# Recognition of a scarab beetle globin by a helical minibinder

The starting design was a 78-residue minibinder that laid its second helix across a largely helical surface of a globin domain-containing protein from Scarabaeidae. All structures and binding effects described here were computed, and none was measured.

Target sequence: MGIIISYLKGANDPDPVTGLTPREKSLVVSSWNLVKKDPAGNGVELFRMFFEKKPEYQNYFPFKGIPMDKLVNDPKLKAHAVSVMYAISSVIDNLDNSEVLITLLQKTGDSHRRRKIPEESFNILHRTMLELLEKGLGSKLSKEGLDAWDKTLTVAFKVVKDTLRTVETSD

Starting binder sequence: MSKLAKKIGSFMKSLIKKGRSEEVVVVALDSFFFILPDKELAKDVLEIAGVSDEEFIKALRKYRGEEYVKEFLELAKR

Co-folded model of the target and the binder:
Amino acid sequence: MGIIISYLKGANDPDPVTGLTPREKSLVVSSWNLVKKDPAGNGVELFRMFFEKKPEYQNYFPFKGIPMDKLVNDPKLKAHAVSVMYAISSVIDNLDNSEVLITLLQKTGDSHRRRKIPEESFNILHRTMLELLEKGLGSKLSKEGLDAWDKTLTVAFKVVKDTLRTVETSD
Amino acid sequence: MSKLAKKIGSFMKSLIKKGRSEEVVVVALDSFFFILPDKELAKDVLEIAGVSDEEFIKALRKYRGEEYVKEFLELAKR
């Protein structure tokens, strides 16, 4: 009993940098593999849900002022959304490479800090991502899988938000 | 050349081949470079897409304005 539990704990020990277990990473990667088959469709839906929560955030984009019924078919939104989905894929592809992962997220935070993007946008994106995954995958995503996503987004967005809070040097 | 550069570059190239407007292509490129700012990745993506640095900056200036290009170039120094 104790030997088997000890052995399983060793095989599933949390990543020392991110705190994610190999099982949590596996659940996130496998579910994302389903989502990334349709980056345009899922990306557009992500942004539709995001702007539904915060319509004023559309003003940051070159498709500001386009009403929602036209926006979901706008080729600029589609192109933007696909780019975002590939950026998310890069983060997911590096869950086992925590130094690269942290660097990617810090670069994302730096670009958003320089543009003075509100920190709250990442809280809304976090909620929107979980809703997209739950709605889009249904029974294909277990509660354990959804919890793994919540933990992953918490860790990732903590890095981004910490970067947003840093004072930029002039060097 | 990374797998990410190949995926993004091929997507950008497909927009051009489908006859999408210059503005749509610039939005796609700018969006990706803003989200994951990385000089070598950006170079590779533009090369695969068949878009020169000059063409990209000229189009970015046209659709987003001179101040945006200035901010973009300052970000690229990082």

Along helix 2, binder E23 formed a salt bridge with target K76, S31 hydrogen-bonded to target H80, and I35 rested against target V84 and A87. Helix 1 brought K7, I8 and F11 against the target's Y86, while Y68 and E71 of helix 5 met its R115.

Each variant carried one binder mutation and was compared with the reference, the best design up to that point.

## L36W

The L36W variant was predicted to lose affinity. Binder L36, in the loop after helix 2, lay against target A87 and L104. Tryptophan kept these contacts and reached target V91, but the distant salt bridge from binder R78 to target E168 disappeared. The bulky indole may have covered more nonpolar surface at the expense of the fit elsewhere.

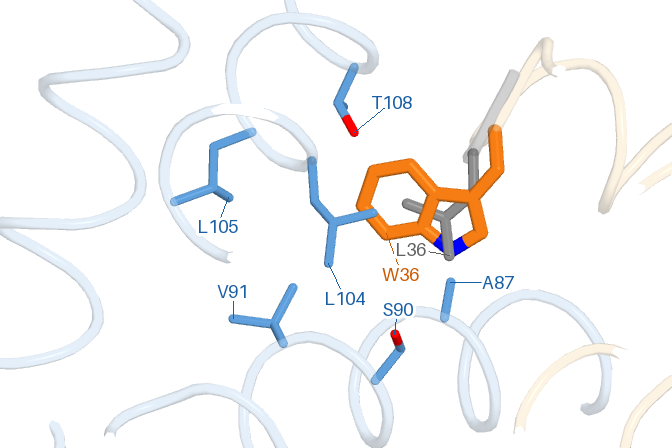
L36W near target A87, V91 and L104, with the old side chain in gray, the new one in orange and target residues in blue. Each close-up shows one of several predicted models, with close polar atoms joined by dashes; the text goes by what most predictions agree on, which may be fewer bonds.

## F11Y

Modelled binding was enhanced by F11Y in helix 1. The phenylalanine had touched target V82 and Y86, whereas tyrosine lay against A79 and V82. Elsewhere, binder F32 gained contact with target S83, and binder P37 left target S111. The added hydroxyl had no identified hydrogen bond to the target, so the benefit may have come from a better-seated ring. This variant became the reference.

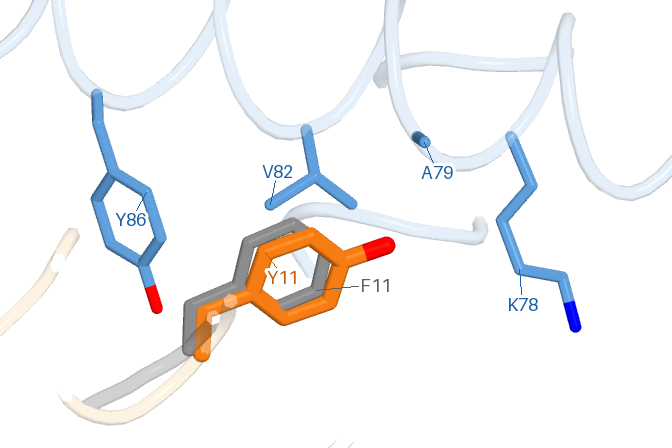
F11Y beside target K78, A79, V82 and Y86.

## V24E

In the V24E variant, the computed interaction with the target was weakened. Both valine and glutamate touched target P75 from helix 2, and the new carboxylate formed no salt bridge with nearby target K76. Placing an unpaired charge against a nonpolar proline ring probably carried a desolvation cost.

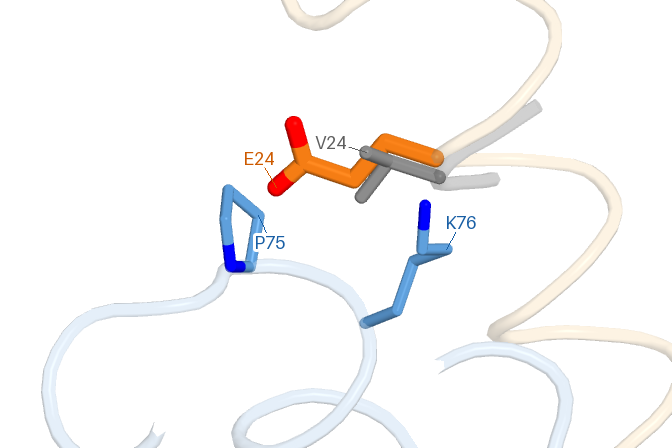
V24E beside target P75 and K76.

## K7Y

When placed in the reference, K7Y appeared strongly unfavorable to predicted binding. Binder K7 in helix 1 lay against target Y86, close to the like charge of target K36. Tyrosine removed that apparent repulsion and kept the Y86 contact, so the contacts did not explain the large loss.

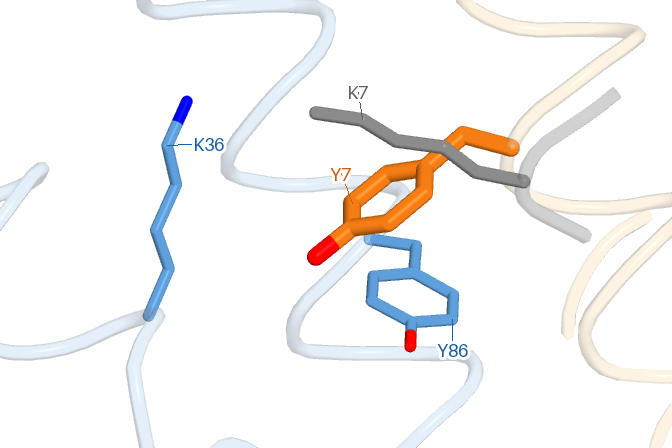
K7Y with target K36 and Y86.

## E23S

The E23S variant lost affinity in the prediction. Binder E23 had both rested against target K76 and paired with its charge, whereas the short, neutral serine only grazed it. Binder F32 also lost contact with target S83. The missing ion pair was the likeliest cause.

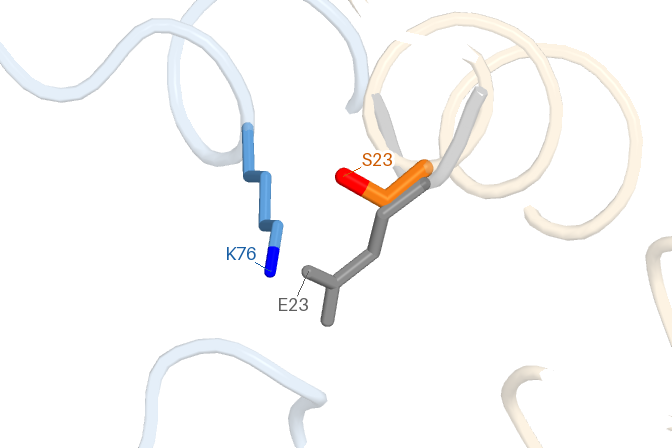
E23S opposite target K76.

## R78H

Predicted binding was essentially unaffected by R78H at the binder's C terminus. In the reference, the arginine formed a salt bridge with target D110 but also approached the positive charges of target R113 and R114. Histidine merely brushed R114, and binder P37 regained contact with target S111. Attraction and repulsion were given up together and may have cancelled. The reference kept R78.

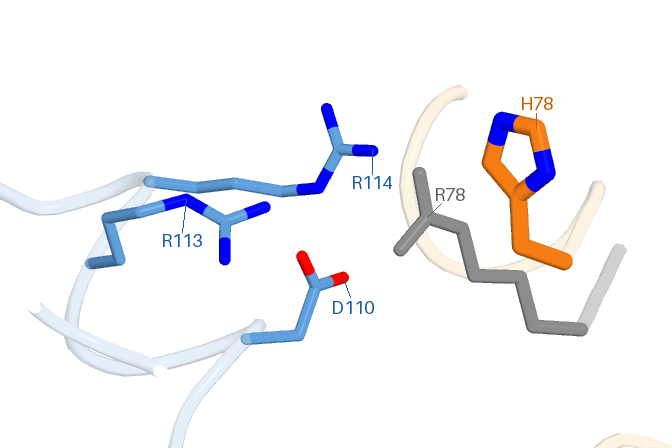
R78H near target D110, R113 and R114.

## S31H

With S31H, the modelled interaction was severely weakened. Binder S31, in the middle of the interface on helix 2, had nestled against target H80 and hydrogen-bonded to it. The variant could not be placed reliably on the target, so its contacts were unknown. An imidazole ring was plausibly too large for the space that serine had occupied.

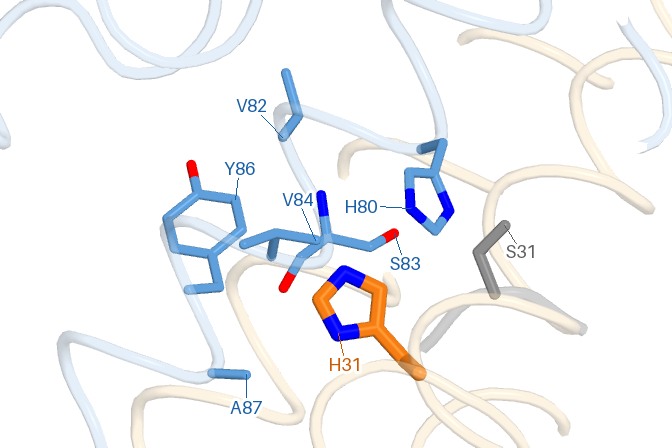
S31H overlaid on the reference pose, near target H80, S83, V84 and A87.

## Y11M

Y11M appeared highly unfavorable to computed binding. Binder Y11 had covered target A79 and V82, but with methionine no dependable binding arrangement emerged. Hydrophobicity alone seemed insufficient here, perhaps because the flexible thioether chain offered neither a flat face nor a strong hydrogen-bonding group.

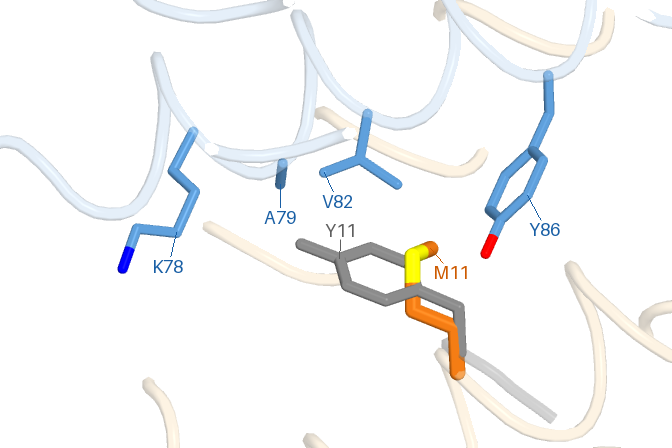
Y11M overlaid on the reference pose, beside target K78, A79, V82 and Y86.

## R20L

The R20L variant was expected to keep its affinity. Binder R20, in the loop before helix 2, made only glancing contact with target P75, and leucine made no lasting contact with the target. This peripheral position apparently contributed little with either side chain, and the mutation was not adopted.

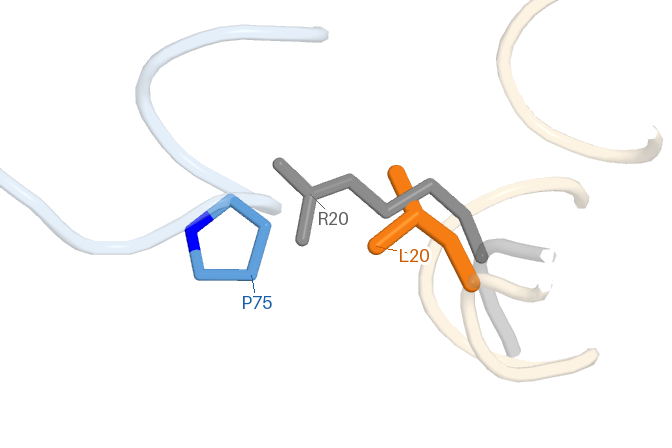
R20L near target P75.

## E71D

Modelled binding was largely unchanged by E71D in helix 5. In the reference, glutamate only skimmed target R114 and R115, whereas the shorter aspartate formed a salt bridge with R115. Binder F32 also moved from target S83 to A87. Ion pairs at an interface's edge compete with water, which may explain why this one brought no net benefit. E71 was retained.

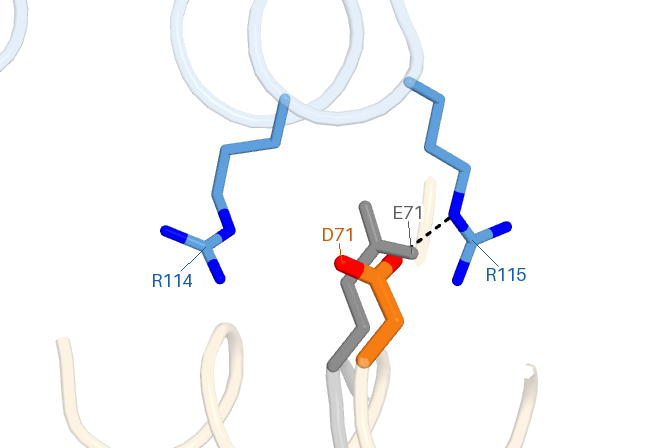
E71D opposite target R114 and R115.

## Y68D

In the Y68D variant, the predicted interaction was greatly weakened. Binder Y68 in helix 5 had lain against target R115 and hydrogen-bonded to it. Aspartate made a salt bridge with that arginine instead, but the binder shifted on the target. At the far end of the site, binder E23 lost its salt bridge with target K76 and moved toward P75 and A79, while binder V24 left target P75. The ring's broad contact probably helped hold the pose in a way that a small charged group could not.

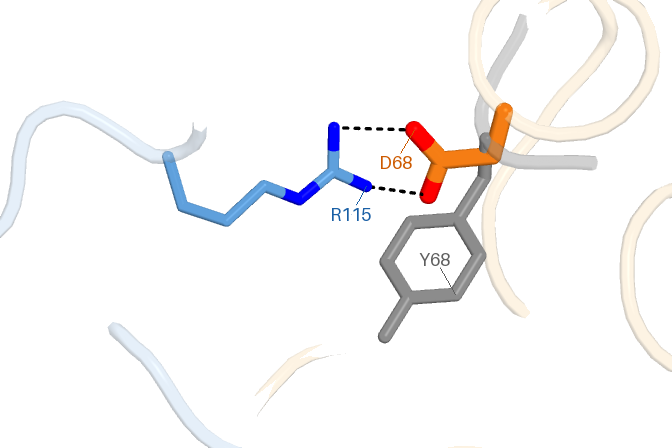
Y68D beside target R115.

## D38N

D38N seemed inconsequential for computed binding. Binder D38, in the loop after helix 2, had formed a salt bridge with target K107, and the similarly sized but neutral asparagine had no persistent target contact. That ion pair therefore appeared dispensable. The reference was left unchanged.

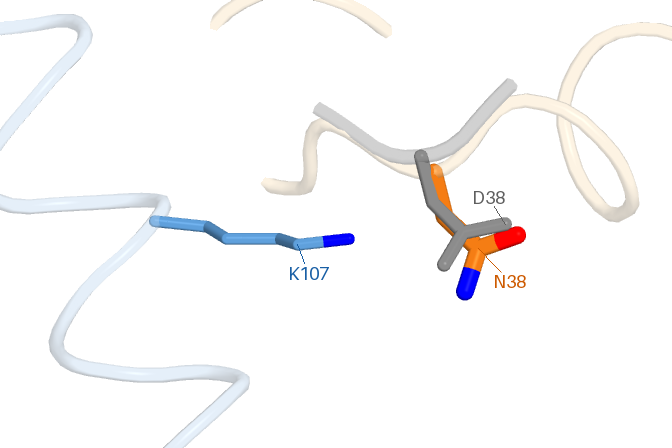
D38N near target K107.

## Y11R

The Y11R variant roughly kept the reference's predicted affinity. Where tyrosine had covered target A79 and V82, arginine lay along V82 and Y86 and hydrogen-bonded to S83 and the backbone of A79. Binder V27 gained contact with target H80, binder F32 moved from target S83 to A87, and binder L75 left target R114.

Tyrosine and arginine both end in a flat group capable of hydrogen bonding. That combination may explain why they fared best here, as phenylalanine is flat but nonpolar and methionine lacks such a group. Y11 stayed in the reference.

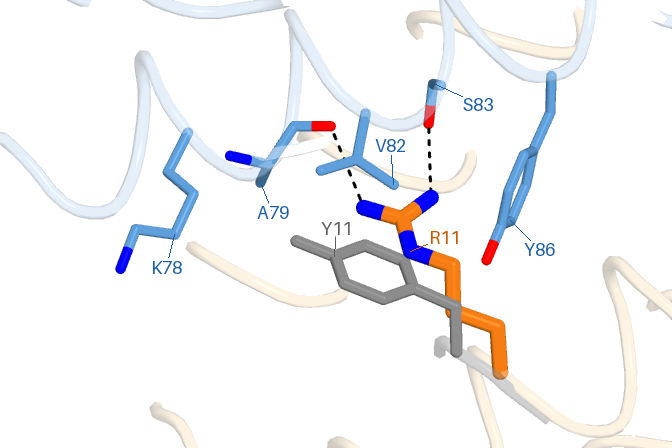
Y11R beside target A79, V82, S83 and Y86.

## F33L

Predicted binding was greatly enhanced by F33L in helix 2. Neither side chain made sustained contact with the target, yet the contacts around it changed. Binder V24 reached target K76, and binder V27 moved from K76 to target A79 and H80. Binder F32 lost contact with target S83, and binder F34 no longer lay against target S111, although it kept a backbone hydrogen bond there.

The effect was presumably indirect: the smaller leucine may have altered the binder's own packing and let helix 2 settle more favorably. This variant, carrying F11Y and F33L, became the reference.

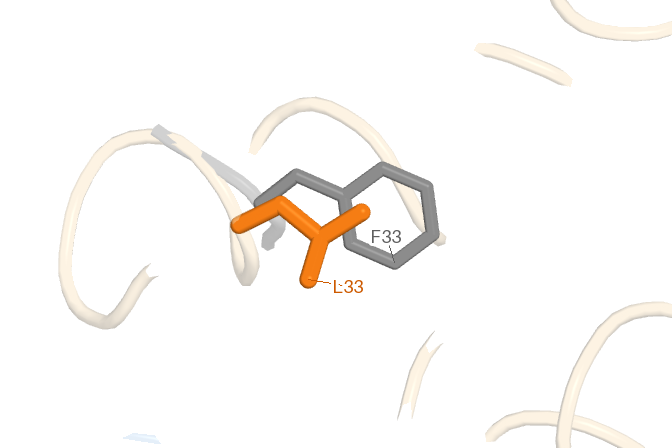
F33L in the binder, with no target residue near enough to be drawn.

## I8F

In the I8F variant, the modelled interaction was sharply weakened. Binder I8 in helix 1 touched target Y86, and phenylalanine reached S83 as well. Binder V27 returned to target K76, F34 again lay against target S111, and Y68 recovered its hydrogen bond to target R115. However, binder V24, V27 and F32 lost their contacts with target K76, A79 and A87, respectively. The larger ring may have crowded helix 2, partly undoing the arrangement seen with F33L. The mutation was discarded.

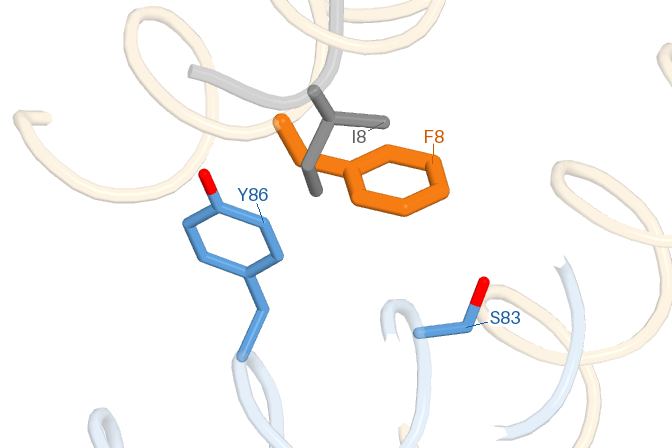
I8F beside target S83 and Y86.

## The final design

The best design combined F11Y and F33L. It was predicted to bind far better than the starting design, with a confidently modelled interface.

Final binder sequence: MSKLAKKIGSYMKSLIKKGRSEEVVVVALDSFLFILPDKELAKDVLEIAGVSDEEFIKALRKYRGEEYVKEFLELAKR

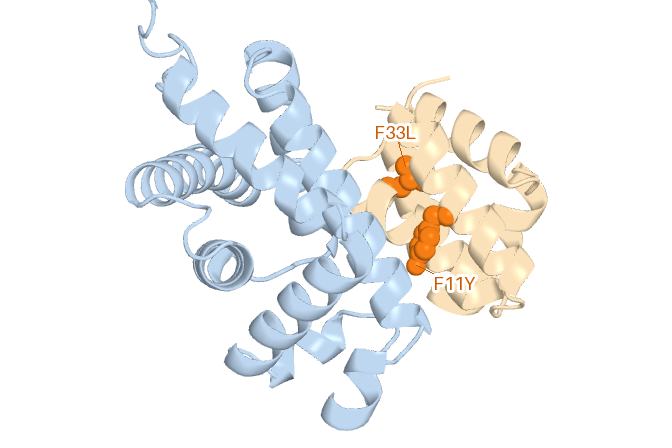
The final complex, with the target in pale blue, the binder in pale orange and the side chains that differ from the start as orange spheres.

## What this target wants from a binder

The predictions favored a helix seated closely along the target from P75 to A87. On the binder, this meant glutamate at 23 to pair with target K76, nonpolar valine at 24 against target P75, and a small hydrogen-bonding serine at 31 against target H80. Binder V27, F32, F34 and I35 supplied further nonpolar contact, with backbone hydrogen bonds from A28, F34, I35 and P37, although none of these positions was varied. Leucine was preferred to phenylalanine at 33, away from the target, and to tryptophan at 36.

On the flanks, the models favored lysine at 7 and isoleucine at 8 beside target Y86, tyrosine or arginine at 11 over target V82, and tyrosine at 68 against target R115. Binder positions 20, 38, 71 and 78 tolerated the substitutions tried, even when salt bridges were made or broken.

The predictions argued against larger rings at binder positions 7, 8, 31 and 36, acidic residues at 24 and 68, methionine at 11 and serine at 23. Overall, they favored a well-seated central helix over additional contacts or peripheral ion pairs.